# Reading an antibody's grip on a DUF1488 family protein, change by change

## The opening pose

Our target is a DUF1488 family protein from Ancylobacter, and our binder is an antibody Fv, with a heavy chain, VH, and a light chain, VL. Every structure here, and every gain, loss or tie, comes from computation; nothing was measured at the bench. Residues are numbered sequentially along each chain.

Target sequence: MSDHHAGRGPDDMLQRRAVRFGVRGPQDIIDCFVSWDALDQLEGGGPAVNTSDRLARFERHRPAIEAAAMAKCRVTDAQPEAILLEASDVKPGTV

Starting design, VH then VL: VH: QVQLQQSGAELMKPGASVKISCKSTGYKIRNYFMEWIKQRPGHGLEWIGEIFHGLGMINYNEKFKGKATFTADTSSNTAYMQLSSLTFEDSAVYYCARWGFGFSRNNQDYWGQGTSVTVSS VL: DIVMTQSPSSLSASLGGRVTITCKASQDVYTQIGWYQHRPGKGPRLLIHYASERAPGIPSRFSGGGSGRDYSFNISNLEPEDIATYYCLQYFNPKTFGGGTKLEIK

The two are predicted to dock like this:
């Protein structure tokens, strides 16, 4: 059963060229980022045309994105390290 | 007990530079955006920019590019903003903040107490 | 830059009353809107984020809504401590504040 966040989808961050999302950590939900380039690589077929398209791409690939984030996650103290997924962290058409 | 403690008021001359510190306790600054905000009397709030030190993300409001420079020292858990080539229009209260726009259920907005910079000849 | 047009610039209202403040964005901000309270002598305080979600510890008499370019913020059951200037903030691209609304209680 996934945690529900009241009224929250992922946030497209134009100045950062990344999408911010939450991943369940040991103590709380952790902010993670996936770059636009990583999203485009997962989707294949060129850059998203706008924020709505990019967020839809995020939702289509959410399981792969969350798995990649968990694989990259590091915990150094009681707080996990922040994560940015780049294109190298994801594969096209991931299963 | 997240706290952001800023350096004290500065009285500066035009053309000088000033560096404002923002020491954080209760969390590691490397894992959150630190926001910088300017408040001039009668002019409301302006976003200067932000730094996410652990991810190497630094974004400036275009208006403040060349004026403001952000750095951070994770060993002292302190963020810095330097303002260069000061003019009378730089006289303001400057805030550092960790905004609560993330996905954490305990994510709260935390602000420093503000640093007054006065530029006069 | 995304321009946030906040209305009104000032308000006067009675204790126990209700006020509405609006912000219109120059383009879609995908509900990445926050509402701040700035009381004299205090630092700014986040009340609402993501258009309608109350920040932790914020009482339910503060509320927000809207989508696209059109956003609103409401305070019901006004109390003396609500005397402040209120700002909308879009945090989509890049971050910009509305011009502010100064609230007085008569």

The starting design laid both chains across the target's N-terminal segment and neighbouring strands. The VH CDR3 tip, led by VH F103, packed on target R8, G9, R20, F21 and G22. Beside it, VH F33 packed on target R16 and F33, VH E50 formed a salt bridge with R16, and VH R30 formed another with E81. VL Y50 reached R8 and G9, while VL F92 packed on D12, L14 and T51. VL K95 sat near R16, positive beside positive.

Each round below is compared with the parent, the best design so far.

## The VH CDR3 tip

Round one made two changes in this loop, F103L/R105E in VH. The pair is predicted to bind much more weakly, so the parent stayed. L103 still packed on target R8 and R20 but no longer on F21 or G22. E105 gained a salt bridge with R24 in place of R105's backbone H-bond to D28. An acid near acidic D28 may have been unwelcome, though the round can't separate the two changes.

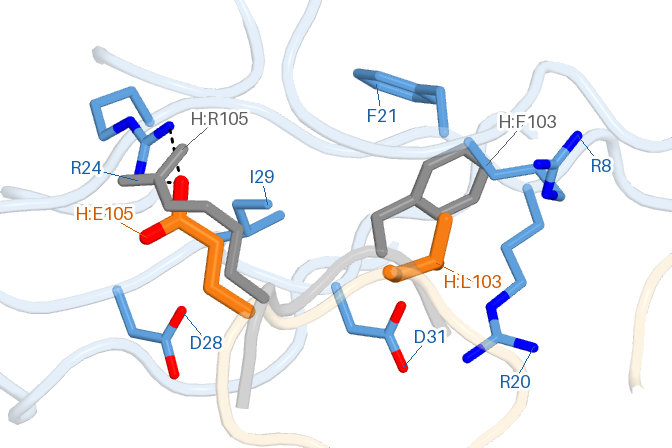
VH F103L/R105E beside target R8, R20, R24 and D28, with the old side chains gray, the new ones orange and the target's residues blue. In every panel, a dashed line is a polar contact in that particular model; the text counts only contacts that most of the models share.

Round two combined VH G102L/F103I with VL Y91G. It is predicted to destabilize the complex severely, and the parent was kept. In the parent, G102 made a backbone H-bond to target R8, F103 filled the surface around R20 and F21, and VL Y91 only grazed R20. The model found no reliable placement for the variant, so its contacts can't explain the loss.

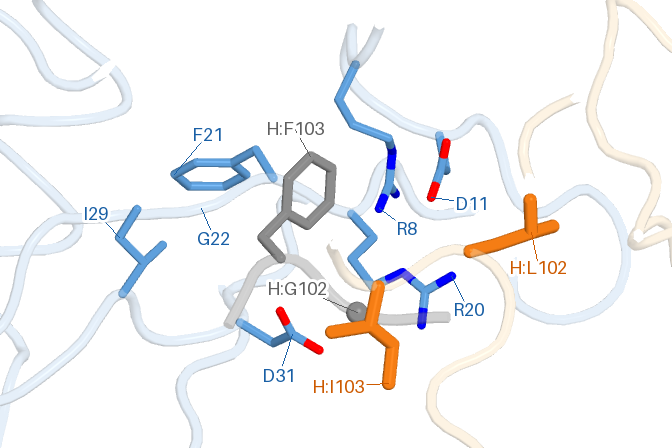
VH G102L/F103I laid onto the earlier design's pose, near target R8, R20, F21 and D31.

Round three brought in VH F101H/G102K and VL Y91R. Binding is predicted to be badly impaired, and again nothing was carried forward. The parent's F101 and G102 both made backbone H-bonds to target R8, and F101 made one to R20 as well. Two of the changes added positive charge close to those arginines, and repulsion is a fair suspicion, but this pose was also too uncertain to test it.

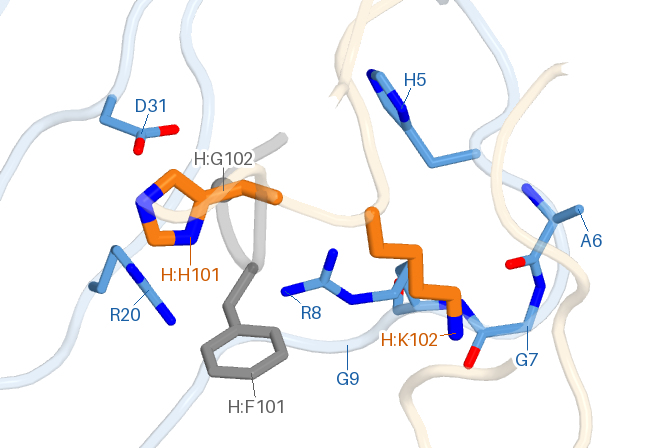
VH F101H/G102K laid onto the earlier design's pose, near target R8, G9, R20 and D31.

Round four tried VH G102D/F103L with VL Y91N. This variant, too, is predicted to bind far more weakly than the parent, which remained in place. Once more the binder had no dependable position. Leucine, lysine and aspartate had now all been tried at VH 102, each with companions. Glycine's lack of a side chain may matter there, but no round had isolated it.

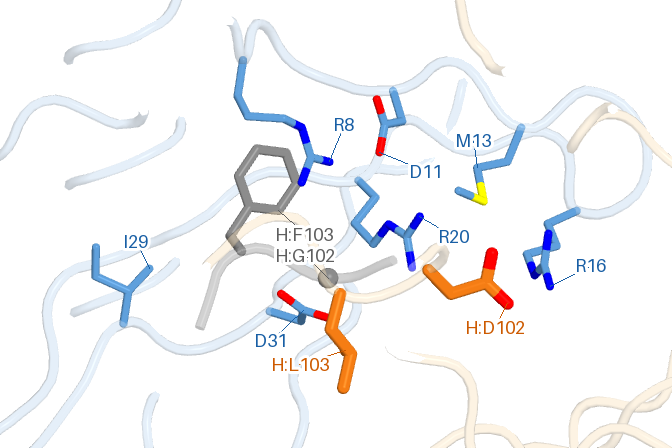
VH G102D/F103L laid onto the earlier design's pose, near target R8, R20, I29 and D31.

## Both chains, from the rim to the centre

Round five changed VH R30S together with VL Y30F/Y50L. The trio is predicted to impair binding, and the parent held. S30 made no lasting contact, so the salt bridge to target E81 was gone. F30 in VL still packed on T51. L50 still packed on R8 but lost the H-bond to the backbone of G9, as expected of a side chain with no hydroxyl. Which loss weighed most is open.

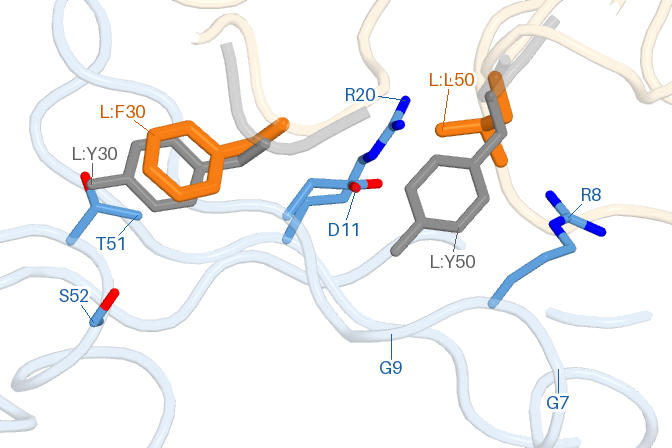
VL Y30F/Y50L near target T51, R8 and G9.

Round six paired VH F103W with VL K95Y. Together they are predicted to leave binding about where it was, so they were not adopted. W103 kept the packing on target R8, R20, F21 and G22 and added P10 and I29. Y95 replaced a lysine near R16 with packing on M13 and Q15 and an H-bond to R16. Elsewhere, VH R30 lost its salt bridge with E81, which may have offset those gains.

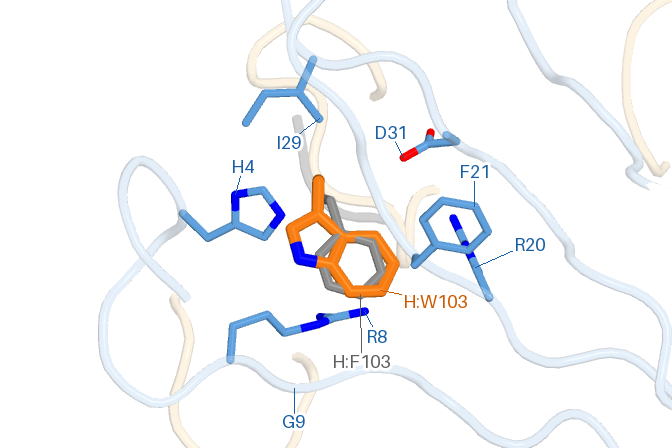
VH F103W against target R8, R20, F21 and I29.

Round seven made two small polar swaps, VH N31S and VL N93D. The prediction is a near tie, and the parent carried on. S31 still packed on target E81, and D93 still packed on L14. Because both replacements stayed close in size to the originals, the similar result is unsurprising.

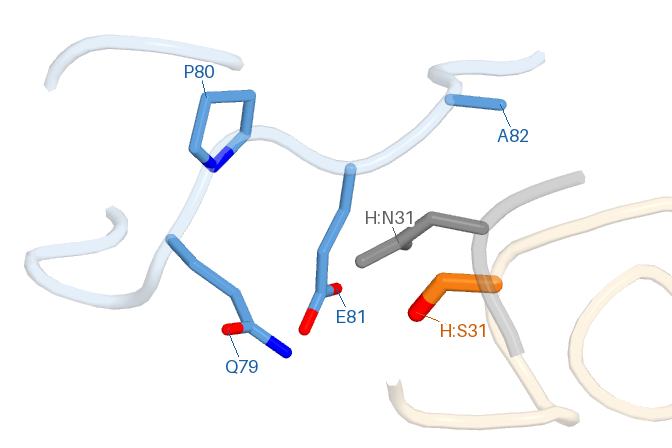
VH N31S beside target P80, E81 and A82.

Round eight put in VH R30Y/L55I and VL Y30N. The complex is predicted to be strongly destabilized, and the parent stayed. Y30 in VH found no steady partner where arginine had paired with target E81. I55 moved from F33, A82 and I83 to L84. N30 in VL, smaller and without a ring, hardly reached T51. Several contacts thinned at once, so no single change can take the blame.

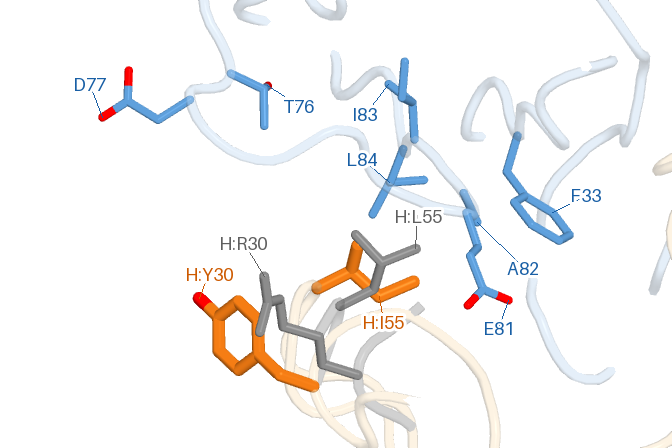
VH R30Y/L55I near target E81, A82, I83 and L84.

Round nine joined VH F103L to VL F92H/P94V. This combination is predicted to bind more tightly, and all three changes went into the new parent. L103 packed on target R20, F21, I29 and D31 and kept its backbone H-bond to D31. H92 held the packing on D12, L14 and T51 and added a side-chain H-bond to the backbone of D12, which a phenylalanine could not make. V94 touched Q15 less than proline had. VL Y50 gained an H-bond to D11, while VH R30 lost its salt bridge. The histidine's added polarity may have helped, but the three changes were never separated.

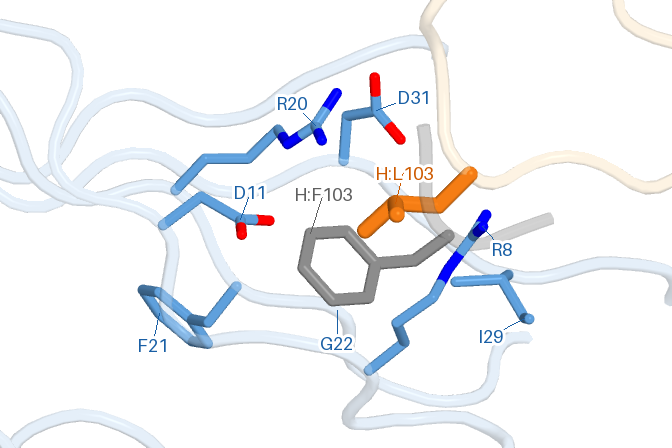
VH F103L near target R20, F21, I29 and D31.

## The VH surface over R16, and its neighbours

Round ten, now on the new parent, tested VH F33V/E35D. It is predicted to destabilize the complex, so neither change was kept. V33 lost the packing on target F33 and only brushed R16. D35 lost the salt bridge that E35 had made with R16. Both replacements are shorter, and the likely problem is reach.

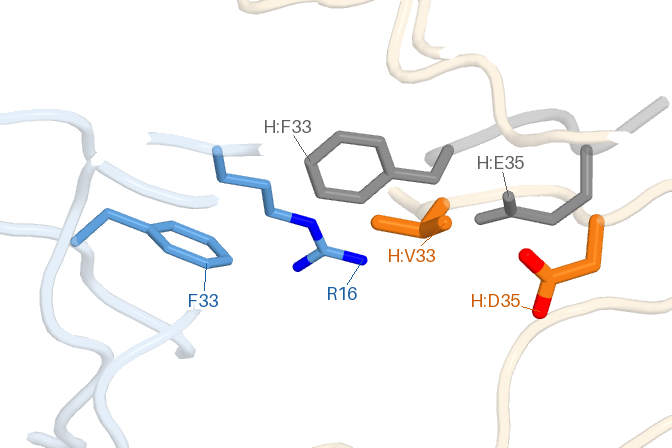
VH F33V/E35D facing target R16 and F33.

Round eleven changed VH N31F/L55V. Binding is predicted to weaken, and the parent stood. V55 still packed on target L84, but F31 made little of E81, which asparagine had packed against. A greasy ring beside a charged residue is a plausible mismatch, though the smaller V55 may also have contributed.

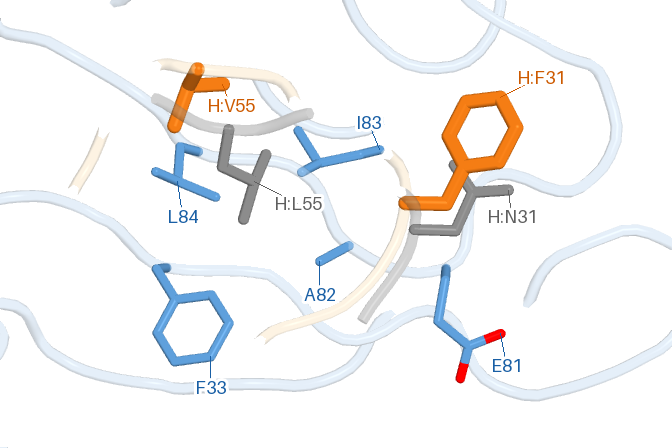
VH N31F/L55V near target E81 and L84.

Round twelve combined VH E35K with VL Y50R. The result is predicted to bind far more weakly, and the parent remained. R50 formed a salt bridge with target D11, yet K35 placed a positive charge close to R16 where a salt bridge had been. That repulsion probably hurt, and the whole binder shifted on the target.

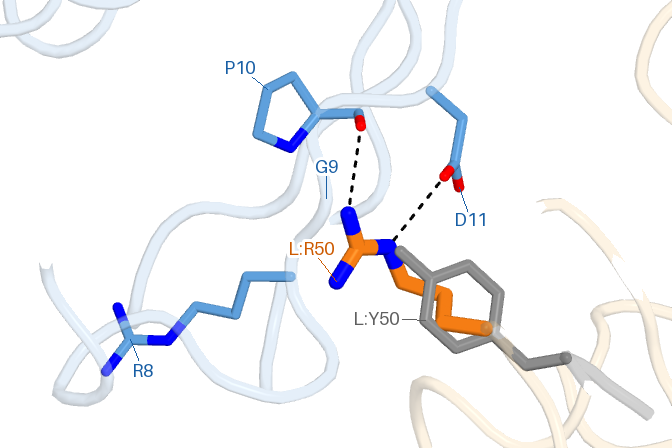
VL Y50R near target R8, G9 and D11.

Round thirteen brought VH F33W/S104V and VL V94T. The set is predicted to impair binding heavily, and none of it was carried forward. W33 packed on target R16 but not on F33, V104 no longer had a side-chain H-bond to D28, and T94 packed on Q15. The binder also shifted, and the contacts don't show which change drove the loss.

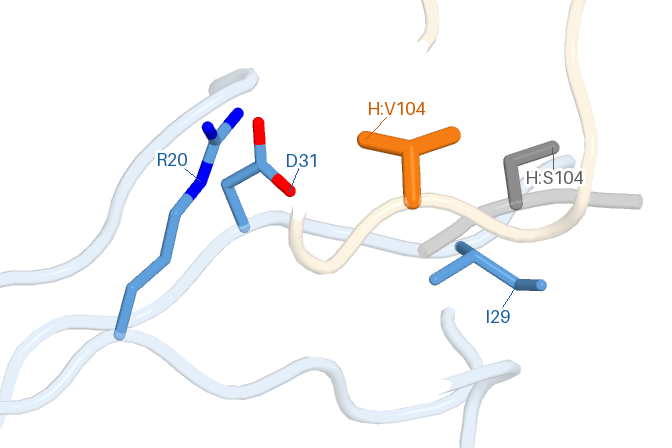
VH S104V near target R20, I29 and D31, with the old binder laid onto the new pose.

Round fourteen returned to VH E35K, this time with R105I. It is predicted to be much less stable than the parent, which was retained. I105 packed on target D28 and made a backbone H-bond to it, so contact there was not lacking. K35 again sat near R16, and like charges are again the simplest suspicion.

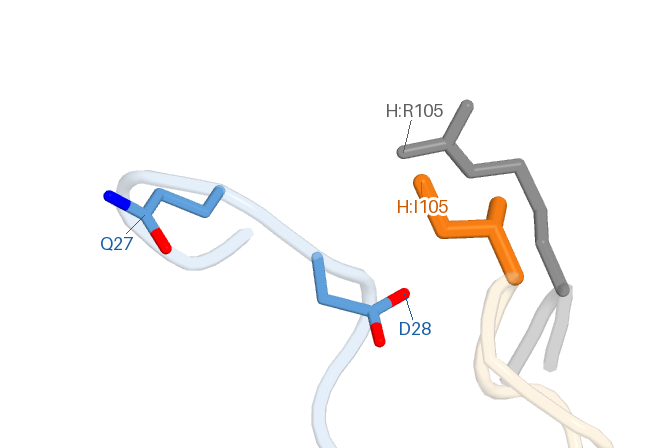
VH R105I beside target Q27 and D28.

## The VL CDR3 edge

Round fifteen changed VL N93D/K95S. The pair is predicted to improve binding, and both changes were taken into the parent. D93 kept the packing on target L14. S95 made no steady contact, but it removed the lysine's positive charge from beside R16, and that relief may be the benefit. VH W99 now packed on M13 and R16, while VH S104 lost its H-bond to D28.

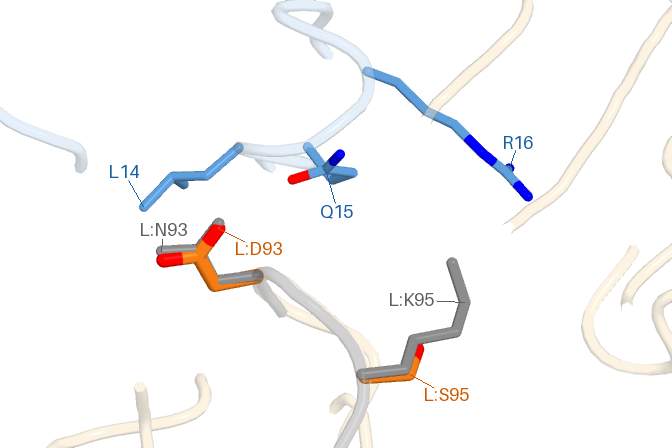
VL N93D/K95S near target L14, Q15 and R16.

## The assembled complex

That parent is the overall best, carrying F103L in VH and F92H/N93D/P94V/K95S in VL. It is predicted to bind far more tightly than the starting design, in a pose modelled with confidence.

Final design, VH then VL: VH: QVQLQQSGAELMKPGASVKISCKSTGYKIRNYFMEWIKQRPGHGLEWIGEIFHGLGMINYNEKFKGKATFTADTSSNTAYMQLSSLTFEDSAVYYCARWGFGLSRNNQDYWGQGTSVTVSS VL: DIVMTQSPSSLSASLGGRVTITCKASQDVYTQIGWYQHRPGKGPRLLIHYASERAPGIPSRFSGGGSGRDYSFNISNLEPEDIATYYCLQYHDVSTFGGGTKLEIK

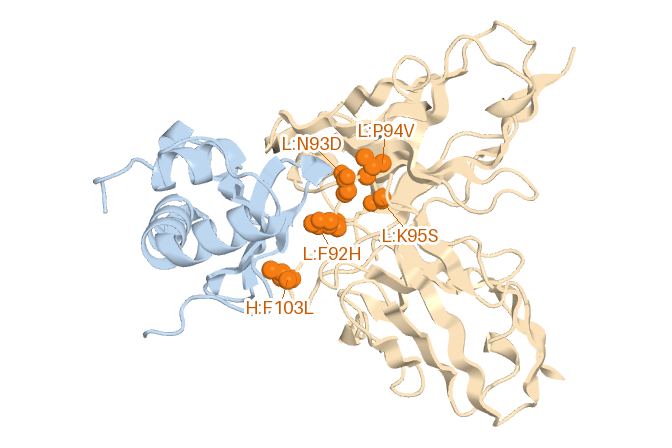
The whole final complex, with the target pale blue, the binder pale orange and the side chains that differ from the start as orange spheres.

## What this target wants from a binder

The predictions favor acids facing target R16. VH E50 pairs with it in the final model, and every change at VH E35 came with a loss, whether the shorter aspartate or the reversed charge of lysine. Near R16 on the VL side, position 95 seems better without a positive charge, although swapping lysine for tyrosine alongside F103W gave only a tie.

They also favor nonpolar side chains that fit: phenylalanine at VH 33 against target F33, and leucine at VH 55 against L84. Alternatives at both lost ground, always in company. VH 103 accepts leucine or tryptophan in the right setting, so its neighbours matter. Keep glycine at VH 102 and arginine at VH 105, with the caution that neither was tested alone.

On VL, tyrosine at 50 suits the mixed patch of R8 and D11, and histidine at 92 combines packing with an H-bond to the backbone of D12. At the rim, VH 31 tolerates small polar residues beside E81, while the salt bridge from VH R30 looks dispensable, since the design improved without it. Above all, avoid placing positive charge against R16, and avoid judging a change by its new contacts alone: R50 in VL gained a salt bridge in a round that lost badly.